# A nanobody against a Mucilaginibacter HPt domain

The target is a histidine-containing phosphotransfer (HPt) domain protein from an unclassified Mucilaginibacter.

Target sequence: MNANKPYDLTTIYAISDNNPEFLEKLLLVFTDAVSADIISLKAAANDNNWPEVGQLAHKIKPSLSHFGITSLTDVIRGLEHNSGTDSAYLKAMVNQLDNVMGNVLMGLKEEFPAVFK

Starting nanobody, numbered sequentially along the chain: DVQLVESGGGLVQAGGSLGLSCAASGTGSDPILMGWYRQAPGKQREMVATSYGDLFTFYADSAKGRFTISRDNAKNTVYLQMNSLKPEDTAVYYCNYQEQPGIGRPERYWGQGTQVTVSS

A model of the two together, with the target as the first chain:
């Protein structure tokens, strides 16, 4: 049993259709794009720019689903639809997003060392 | 209920160009993948070009630099512009659609195909 993996690649394997070059591209693009978006999201949160946080959360959300990162489902929805939510609570959710995504990226690098060097 | 209709195939001389289109209907939400495969006589169907949402496009080595995939979201249509065509590009070209996952394995749909013939 693969307990405690922070991701599930069932969907990613299905869409890769036994094409290892395509799978490599999916993994690289995901990690690059999500890392950049999280940096921007954290900067927006530090500026209390909650509309921008919401836009970035909306952008990230499909990739989290495709990579089976289900522990962030409520977090990403809450960051996306953040009107009326206390800013200290939103900043805690940003920290949770950042922490879980760090574990996801580390796990992908461990599982696919040839893809990530 | 997803329906894919390819068009734009035909006969063209080597070095020429063709544009293919694929109109999709019966889709619920945006697909994970939408793109093009091809199958030459006696060969396996192969991925030619595909898009993953708005994030990136993938091209097989045989297509890189010559083929361009694009999408018109308002028309729910994907295009393949093929330049510098070679006789080796002769094949039936199929539009491919990969739906978003629900519970279980995502469904993959195919069009009827459009013939591209490149004469030497």
């Amino acid at each position: 049993m693969n307990a405690n993996k922070p991701y599930d690649l069932t969907t990613i394997y299905a869409i890769s259709d036994n094409n290892p070059e395509f799978l490599e591209k999916l993994l690289l693009v995901f990690t690059d794009a999500v890392s950049a978006d999280i940096i921007s999201l954290k900067a927006a949160a530090n500026d209390n720019n909650w509309p921008e946080v919401g836009q970035l959360a909306h952008k990230i959300k499909p990739s989290l689903s495709h990579f089976g990162i289900t522990s962030l489902t409520d977090v990403i929805r809450g960051l996306e639809h953040n009107s009326g939510t206390d800013s200290a609570y939103l900043k805690a959710m940003v920290n949770q997003l950042d922490n879980v995504m760090g574990n996801v990226l580390m796990g992908l690098k461990e599982e696919f060392p040839a893809v990530f060097k | 209920d997803v329906q894919l209709v390819e068009s734009g195939g035909g006969l063209v001389q080597a070095g020429g160009s063709l544009g293919l289109s694929c109109a999709a209907s019966g889709t619920g939400s945006d697909p994970i993948l939408m793109g093009w495969y091809r199958q030459a006589p006696g060969k396996q169907r192969e991925m030619v070009a595909t898009s993953y949402g708005d994030l990136f496009t993938f091209y097989a080595d045989s297509a890189k630099g010559r083929f361009t995939i694009s999408r018109d979201n308002a028309k729910n249509t994907v295009y393949l512009q093929m330049n510098s065509l070679k006789p080796e590009d002769t094949a039936v070209y199929y539009c491919n659609y990969q739906e978003q996952p629900g519970i279980g394995r995502p469904e993959r749909y195919w069009g009827q195909g459009t013939q591209v013939t490149v004469s030497s």

All structures here, and all verdicts on whether a swap helps binding, are computed rather than measured.

## The CDR2 aromatics and CDR3

The short version for Phe56Tyr/Phe58Val: likely worse binding. Both binder phenylalanines originally rest on target Phe22. In a shifted pose, Tyr56 moves to target Val29 and Ala33 and hydrogen-bonds to Ser63, while Val58 takes over part of its old site. Binder Tyr37 loses its hydrogen bond to target Asp17, so the rearrangement may cost more than it returns.

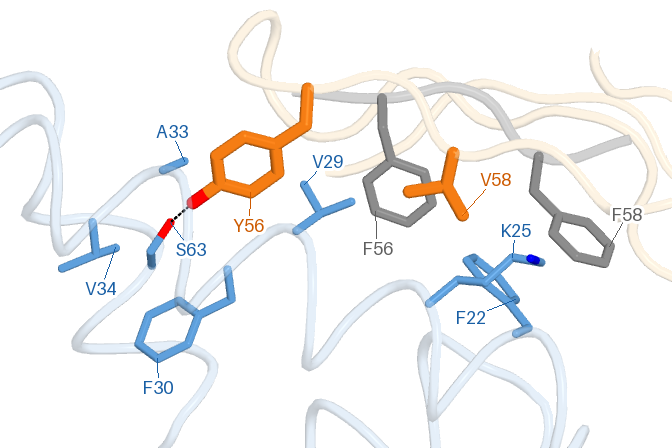
Phe56Tyr/Phe58Val near target Phe22, Val29 and Ser63, with old side chains gray, new ones orange and target residues blue. Dashes in these pictures mark polar contacts in a single prediction; only those that persist from model to model count as bonds in the text.

With the starting design as the baseline, Gln98Leu/Gly104Asn raises predicted affinity. Leu98 meets target Ile15 as glutamine did, but offers it a wholly nonpolar side chain, a plausible source of the gain. Position 104 has no lasting contact before or after. This variant becomes the template, the best design so far.

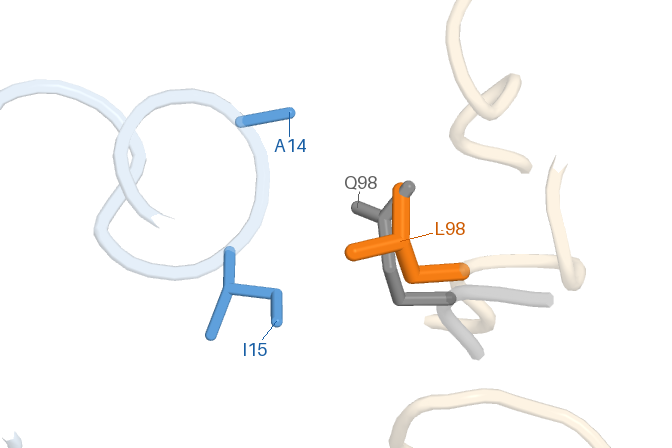
Gln98Leu beside target Ala14 and Ile15.

Given Leu33Ile/Tyr52Lys/Leu98Asp, the model expects greatly diminished binding and finds no reliable pose. All three original residues touch target Ile15, and Tyr52 also reaches target Leu26 and His66. Two new charges probably suit this greasy surface poorly.

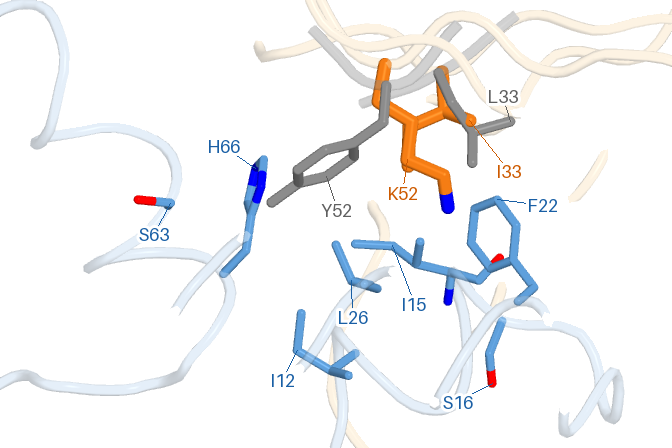
Tyr52Lys and Leu33Ile, overlaid on the earlier pose, near target Ile15, Leu26 and His66.

Leu33Ser/Phe58Tyr/Gln100Met likely favors complex formation. Ser33 gives up contact with target Ile15. Tyr58 keeps its ring against target Glu21 and Phe22 and adds a hydrogen bond to Asn19. Met100 trades a hydrogen bond to target His66 for packing against Thr11 and Ser65. No swap can be credited alone, and all three enter the template.

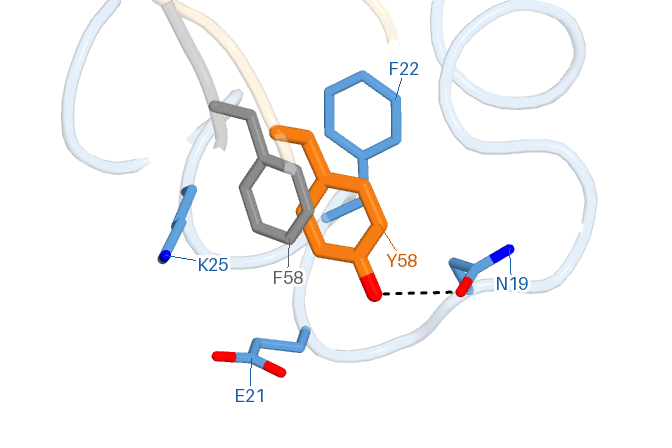
Phe58Tyr among target Asn19, Glu21 and Phe22.

Introduced into this binder, Ile32Leu/Glu99Gln/Met100Arg is a large predicted setback. Leu32 still touches target Ile15 and His66 and adds Thr11, while position 99 stays out of contact. Arg100 hydrogen-bonds to target His66 but abandons methionine's packing, which may be the more valuable interaction.

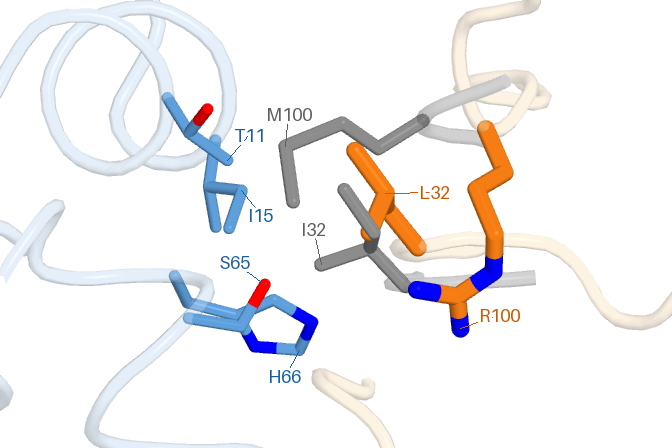
Ile32Leu and Met100Arg near target Thr11, Ile15, Ser65 and His66.

## Around target Phe22 and Ile15

In silico, Tyr58Ile/Leu98Lys/Pro106Ser should lower affinity sharply. No dependable pose emerges. The swaps remove the ring on target Phe22, put a charge where leucine met target Ile15, and replace a proline that sat against target Thr10, Thr11 and Ala14. Any of these could hurt.

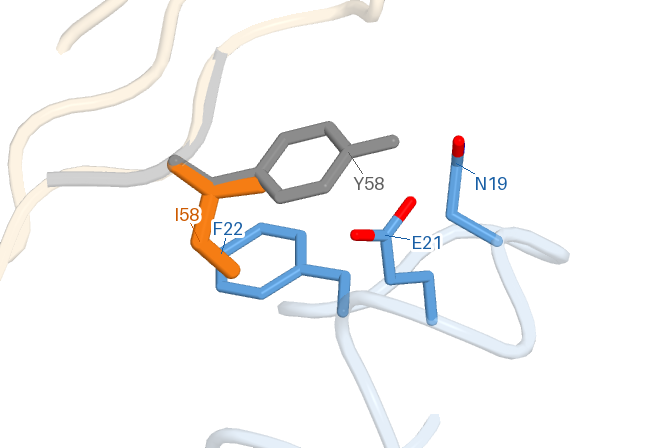
Tyr58Ile, overlaid on the earlier pose, with target Asn19, Glu21 and Phe22.

The short version for Gly53Arg/Tyr58Phe/Asn104Phe: likely no change. Phe58 keeps tyrosine's packing without the hydrogen bond to target Asn19. Asn104, which in this template hydrogen-bonds to target Asp8, gives way to a ring against Asp8, Gly68 and Thr70. Arg53 newly reaches target Pro62, Ser63 and His66. Either the lost bonds matter little or the new contacts offset them. The template stays.

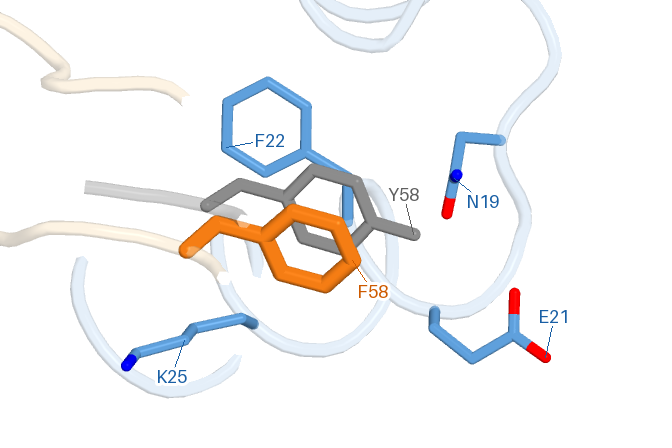
Tyr58Phe beside target Asn19, Glu21 and Phe22.

With the template as the baseline, Tyr52Trp/Tyr58Gln greatly lowers predicted affinity. The model cannot place this variant with confidence. Tryptophan may crowd the space between target Ile15, Leu26 and His66, and glutamine offers target Phe22 no ring.

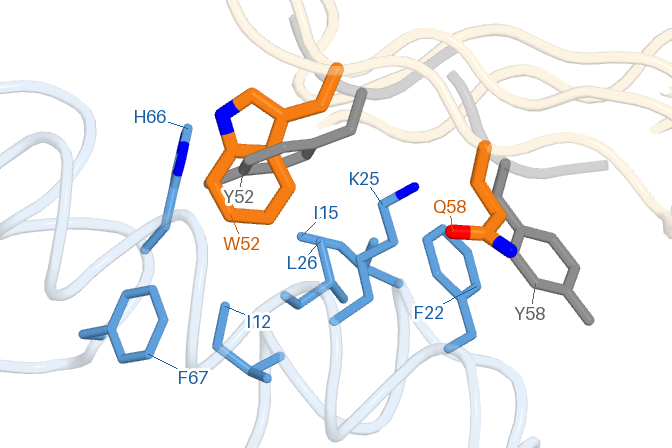
Tyr52Trp/Tyr58Gln near target Ile15, Phe22, Leu26 and His66.

Given Tyr58Leu/Leu98Phe/Ile103Gln, the model expects much weaker binding. The pose shifts, and Leu58 moves onto target Phe22, Lys25, Leu26 and Val29, where binder Phe56 loses part of its hold. Phe98 touches target Ala14 and Ile15, and Gln103 drops a faint contact with target Thr70. New salt bridges form, but binder Tyr37 loses target Asp17. The resemblance to the Val58 variant suggests that a ring at 58 helps fix the binder's position.

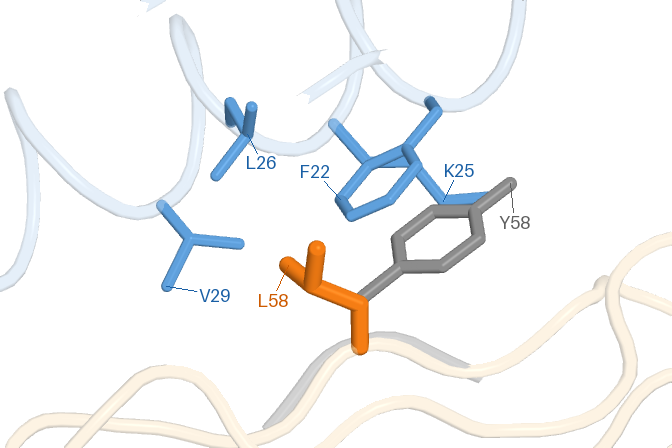
Tyr58Leu, with the old binder overlaid on the new pose, at target Phe22, Lys25, Leu26 and Val29.

Tyr52Thr/Leu98Val likely disfavors complex formation. Thr52 touches only target Phe22, giving up Ile15, Leu26 and His66, and Val98 no longer reaches target Ile15. Both side chains are short and branch near the backbone, probably leaving that isoleucine poorly covered.

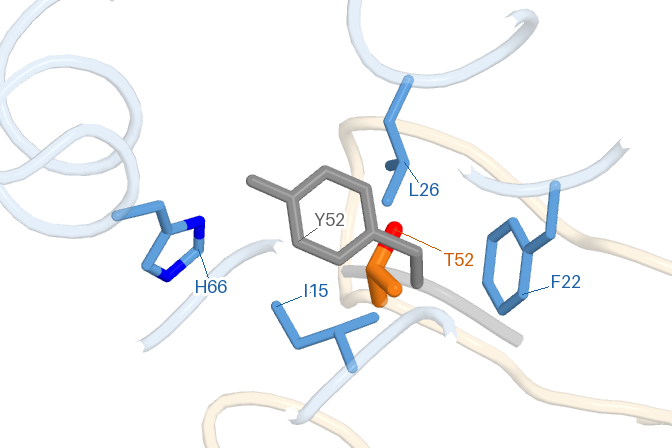
Tyr52Thr with target Ile15, Phe22, Leu26 and His66.

Introduced into the template, Ile32Val/Tyr58Glu/Ile103Val is a severe predicted setback. No trustworthy pose results. Val32 shortens a side chain that met target Ile15 and His66, and Val103 trims a marginal one. Glu58 is the likeliest culprit, replacing the ring with a negative charge where it could repel target Glu21.

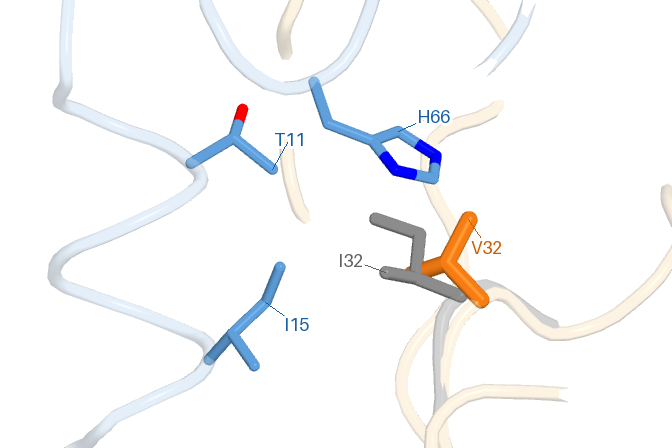
Ile32Val, overlaid on the earlier pose, near target Thr11, Ile15 and His66.

In silico, Tyr52Phe/Tyr58Met/Arg108Tyr should weaken binding considerably. The pose is again uncertain. Phe52 lacks the hydroxyl that bonded to target His66, Met58 lacks a ring, and Tyr108 replaces an arginine that hydrogen-bonded to the backbone of target Ala14. Their effects cannot be separated.

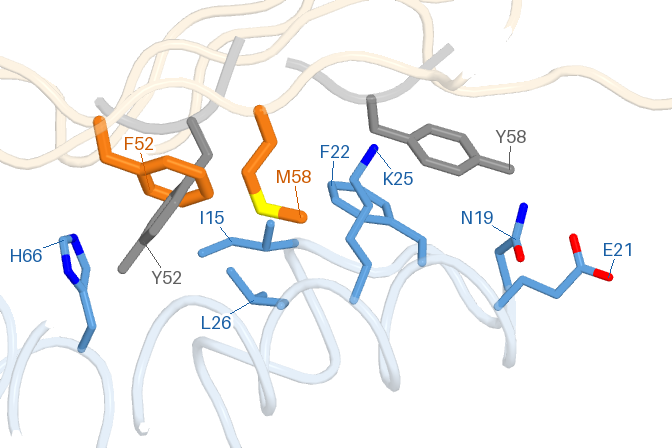
Tyr52Phe/Tyr58Met near target Asn19, Phe22 and His66.

The short version for Gly28Asn/Tyr52Leu/Pro101Leu: likely better binding. Leu52 gives up target Leu26 and His66 and sits against Ile15 and Phe22, a good match for an aliphatic side chain. Binder Leu98 gains target Ala14, while Tyr58 loses target Asn19 and Glu21, so the hydrogen bonds from 52 and 58 appear dispensable. Positions 28 and 101 make no lasting contact either way, though they could alter loop shape. All three swaps join the template.

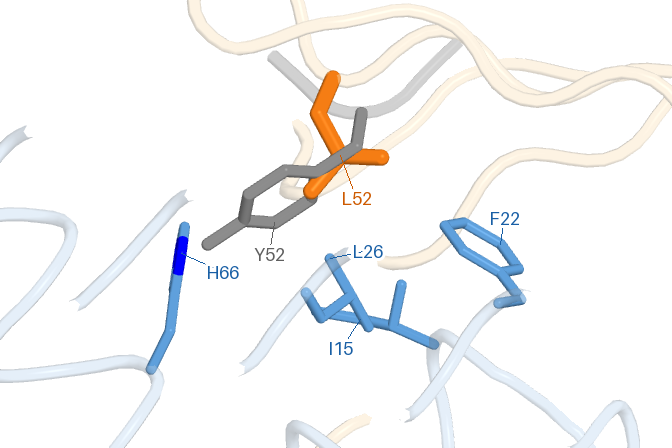
Tyr52Leu among target Ile15, Phe22, Leu26 and His66.

## CDR1 and the neighboring loops

Relative to the new template, Ile32Leu/Leu98Ile/Asn104Gly lowers predicted affinity. Leu32 loses target Thr11, Ile98 loses target Ala14, and Gly104 forfeits the hydrogen bond to target Asp8, merely grazing Thr10 and Thr11. Binder Tyr58 regains its bond to target Asn19, apparently too little to compensate.

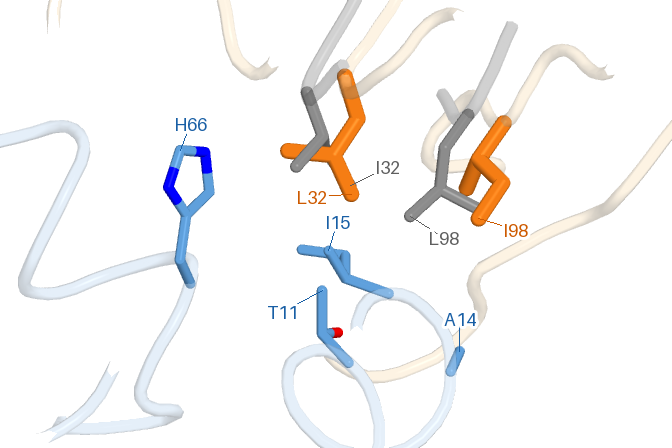
Ile32Leu and Leu98Ile beside target Thr11, Ala14, Ile15 and His66.

Given Ile32Leu/Asp54Thr, the model expects diminished binding. Ile32 spans target Thr11, Ile15 and His66, whereas Leu32 keeps only Thr11, a contact that binder Pro106 loses. Position 54 remains clear of the target, which points toward leucine's different branching as the cause.

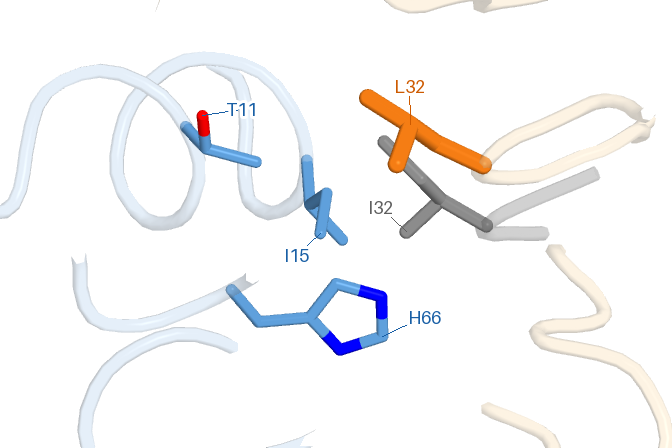
Ile32Leu with target Thr11, Ile15 and His66.

Phe56Arg/Leu98Ile/Asn104Ser likely disfavors complex formation strongly. The model settles on no convincing pose. Phe56 covered target Phe22, Lys25, Leu26 and Val29, so arginine would bring a positive charge to a largely nonpolar patch beside a lysine. The other swaps may also disturb the contacts with target Ala14 and Asp8.

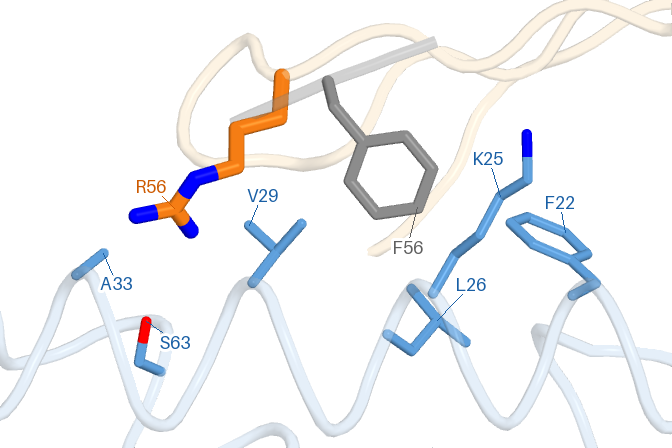
Phe56Arg near target Phe22, Lys25, Leu26 and Val29.

Introduced into the template, Ile32Leu/Gly53Ser is a predicted setback. Leu32 retains only target His66, and position 53 has no steady contact before or after. Binder Pro106 again loses target Thr11, despite gains elsewhere such as a backbone hydrogen bond from binder Thr57 to target Lys25. The repeated losses with different partner swaps suggest that isoleucine fits position 32 better.

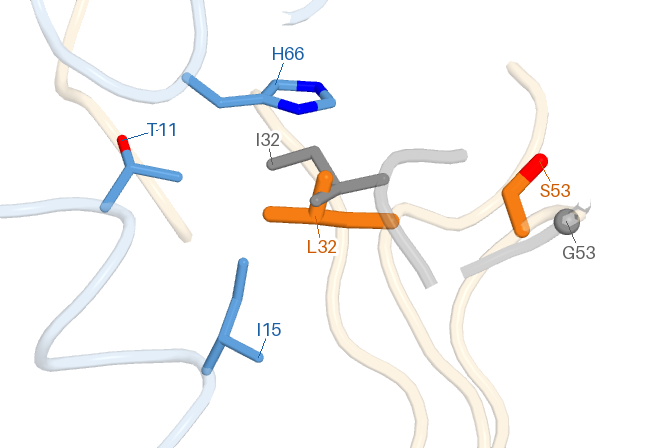
Ile32Leu/Gly53Ser near target Thr11, Ile15 and His66.

## The interface as a whole

The best design carries Gly28Asn/Leu33Ser/Tyr52Leu/Phe58Tyr/Gln98Leu/Gln100Met/Pro101Leu/Gly104Asn. It is predicted to bind far better than the start, with a confidently modelled interface.

Its sequence: DVQLVESGGGLVQAGGSLGLSCAASGTNSDPISMGWYRQAPGKQREMVATSLGDLFTYYADSAKGRFTISRDNAKNTVYLQMNSLKPEDTAVYYCNYLEMLGINRPERYWGQGTQVTVSS

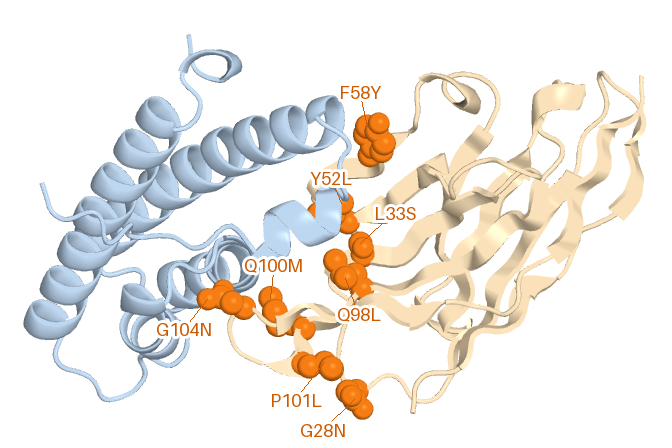
The final complex, target pale blue and binder pale orange, with side chains that differ from the start as orange spheres.

The predictions favor nonpolar cover for two adjoining target patches, although every swap was tested alongside others. Around target Thr11, Ala14 and Ile15, they favor binder Ile32, Leu98, Met100 and Pro106, with Leu52 bridging Ile15 and Phe22. On the helix bearing target Phe22, Leu26 and Val29, they favor phenylalanine at binder position 56 and tyrosine or phenylalanine at 58, supported by Met47, Thr50 and Leu55.

Hydrogen bonds complete the modelled interface: binder Tyr37 to target Asp17, binder Arg108 to the target Ala14 backbone, and binder Asn104 to target Asp8, the last perhaps replaceable by packing.

The predictions argue against charges at binder positions 52, 56, 58, 98 and 100, against losing the ring at 58, and against leucine or valine at 32. They also disfavor variants with threonine or tryptophan at 52, or valine, isoleucine or phenylalanine at 98. Shape appears to matter as much as hydrophobicity, and extra hydrogen bonds or salt bridges should not be expected to make up for lost packing.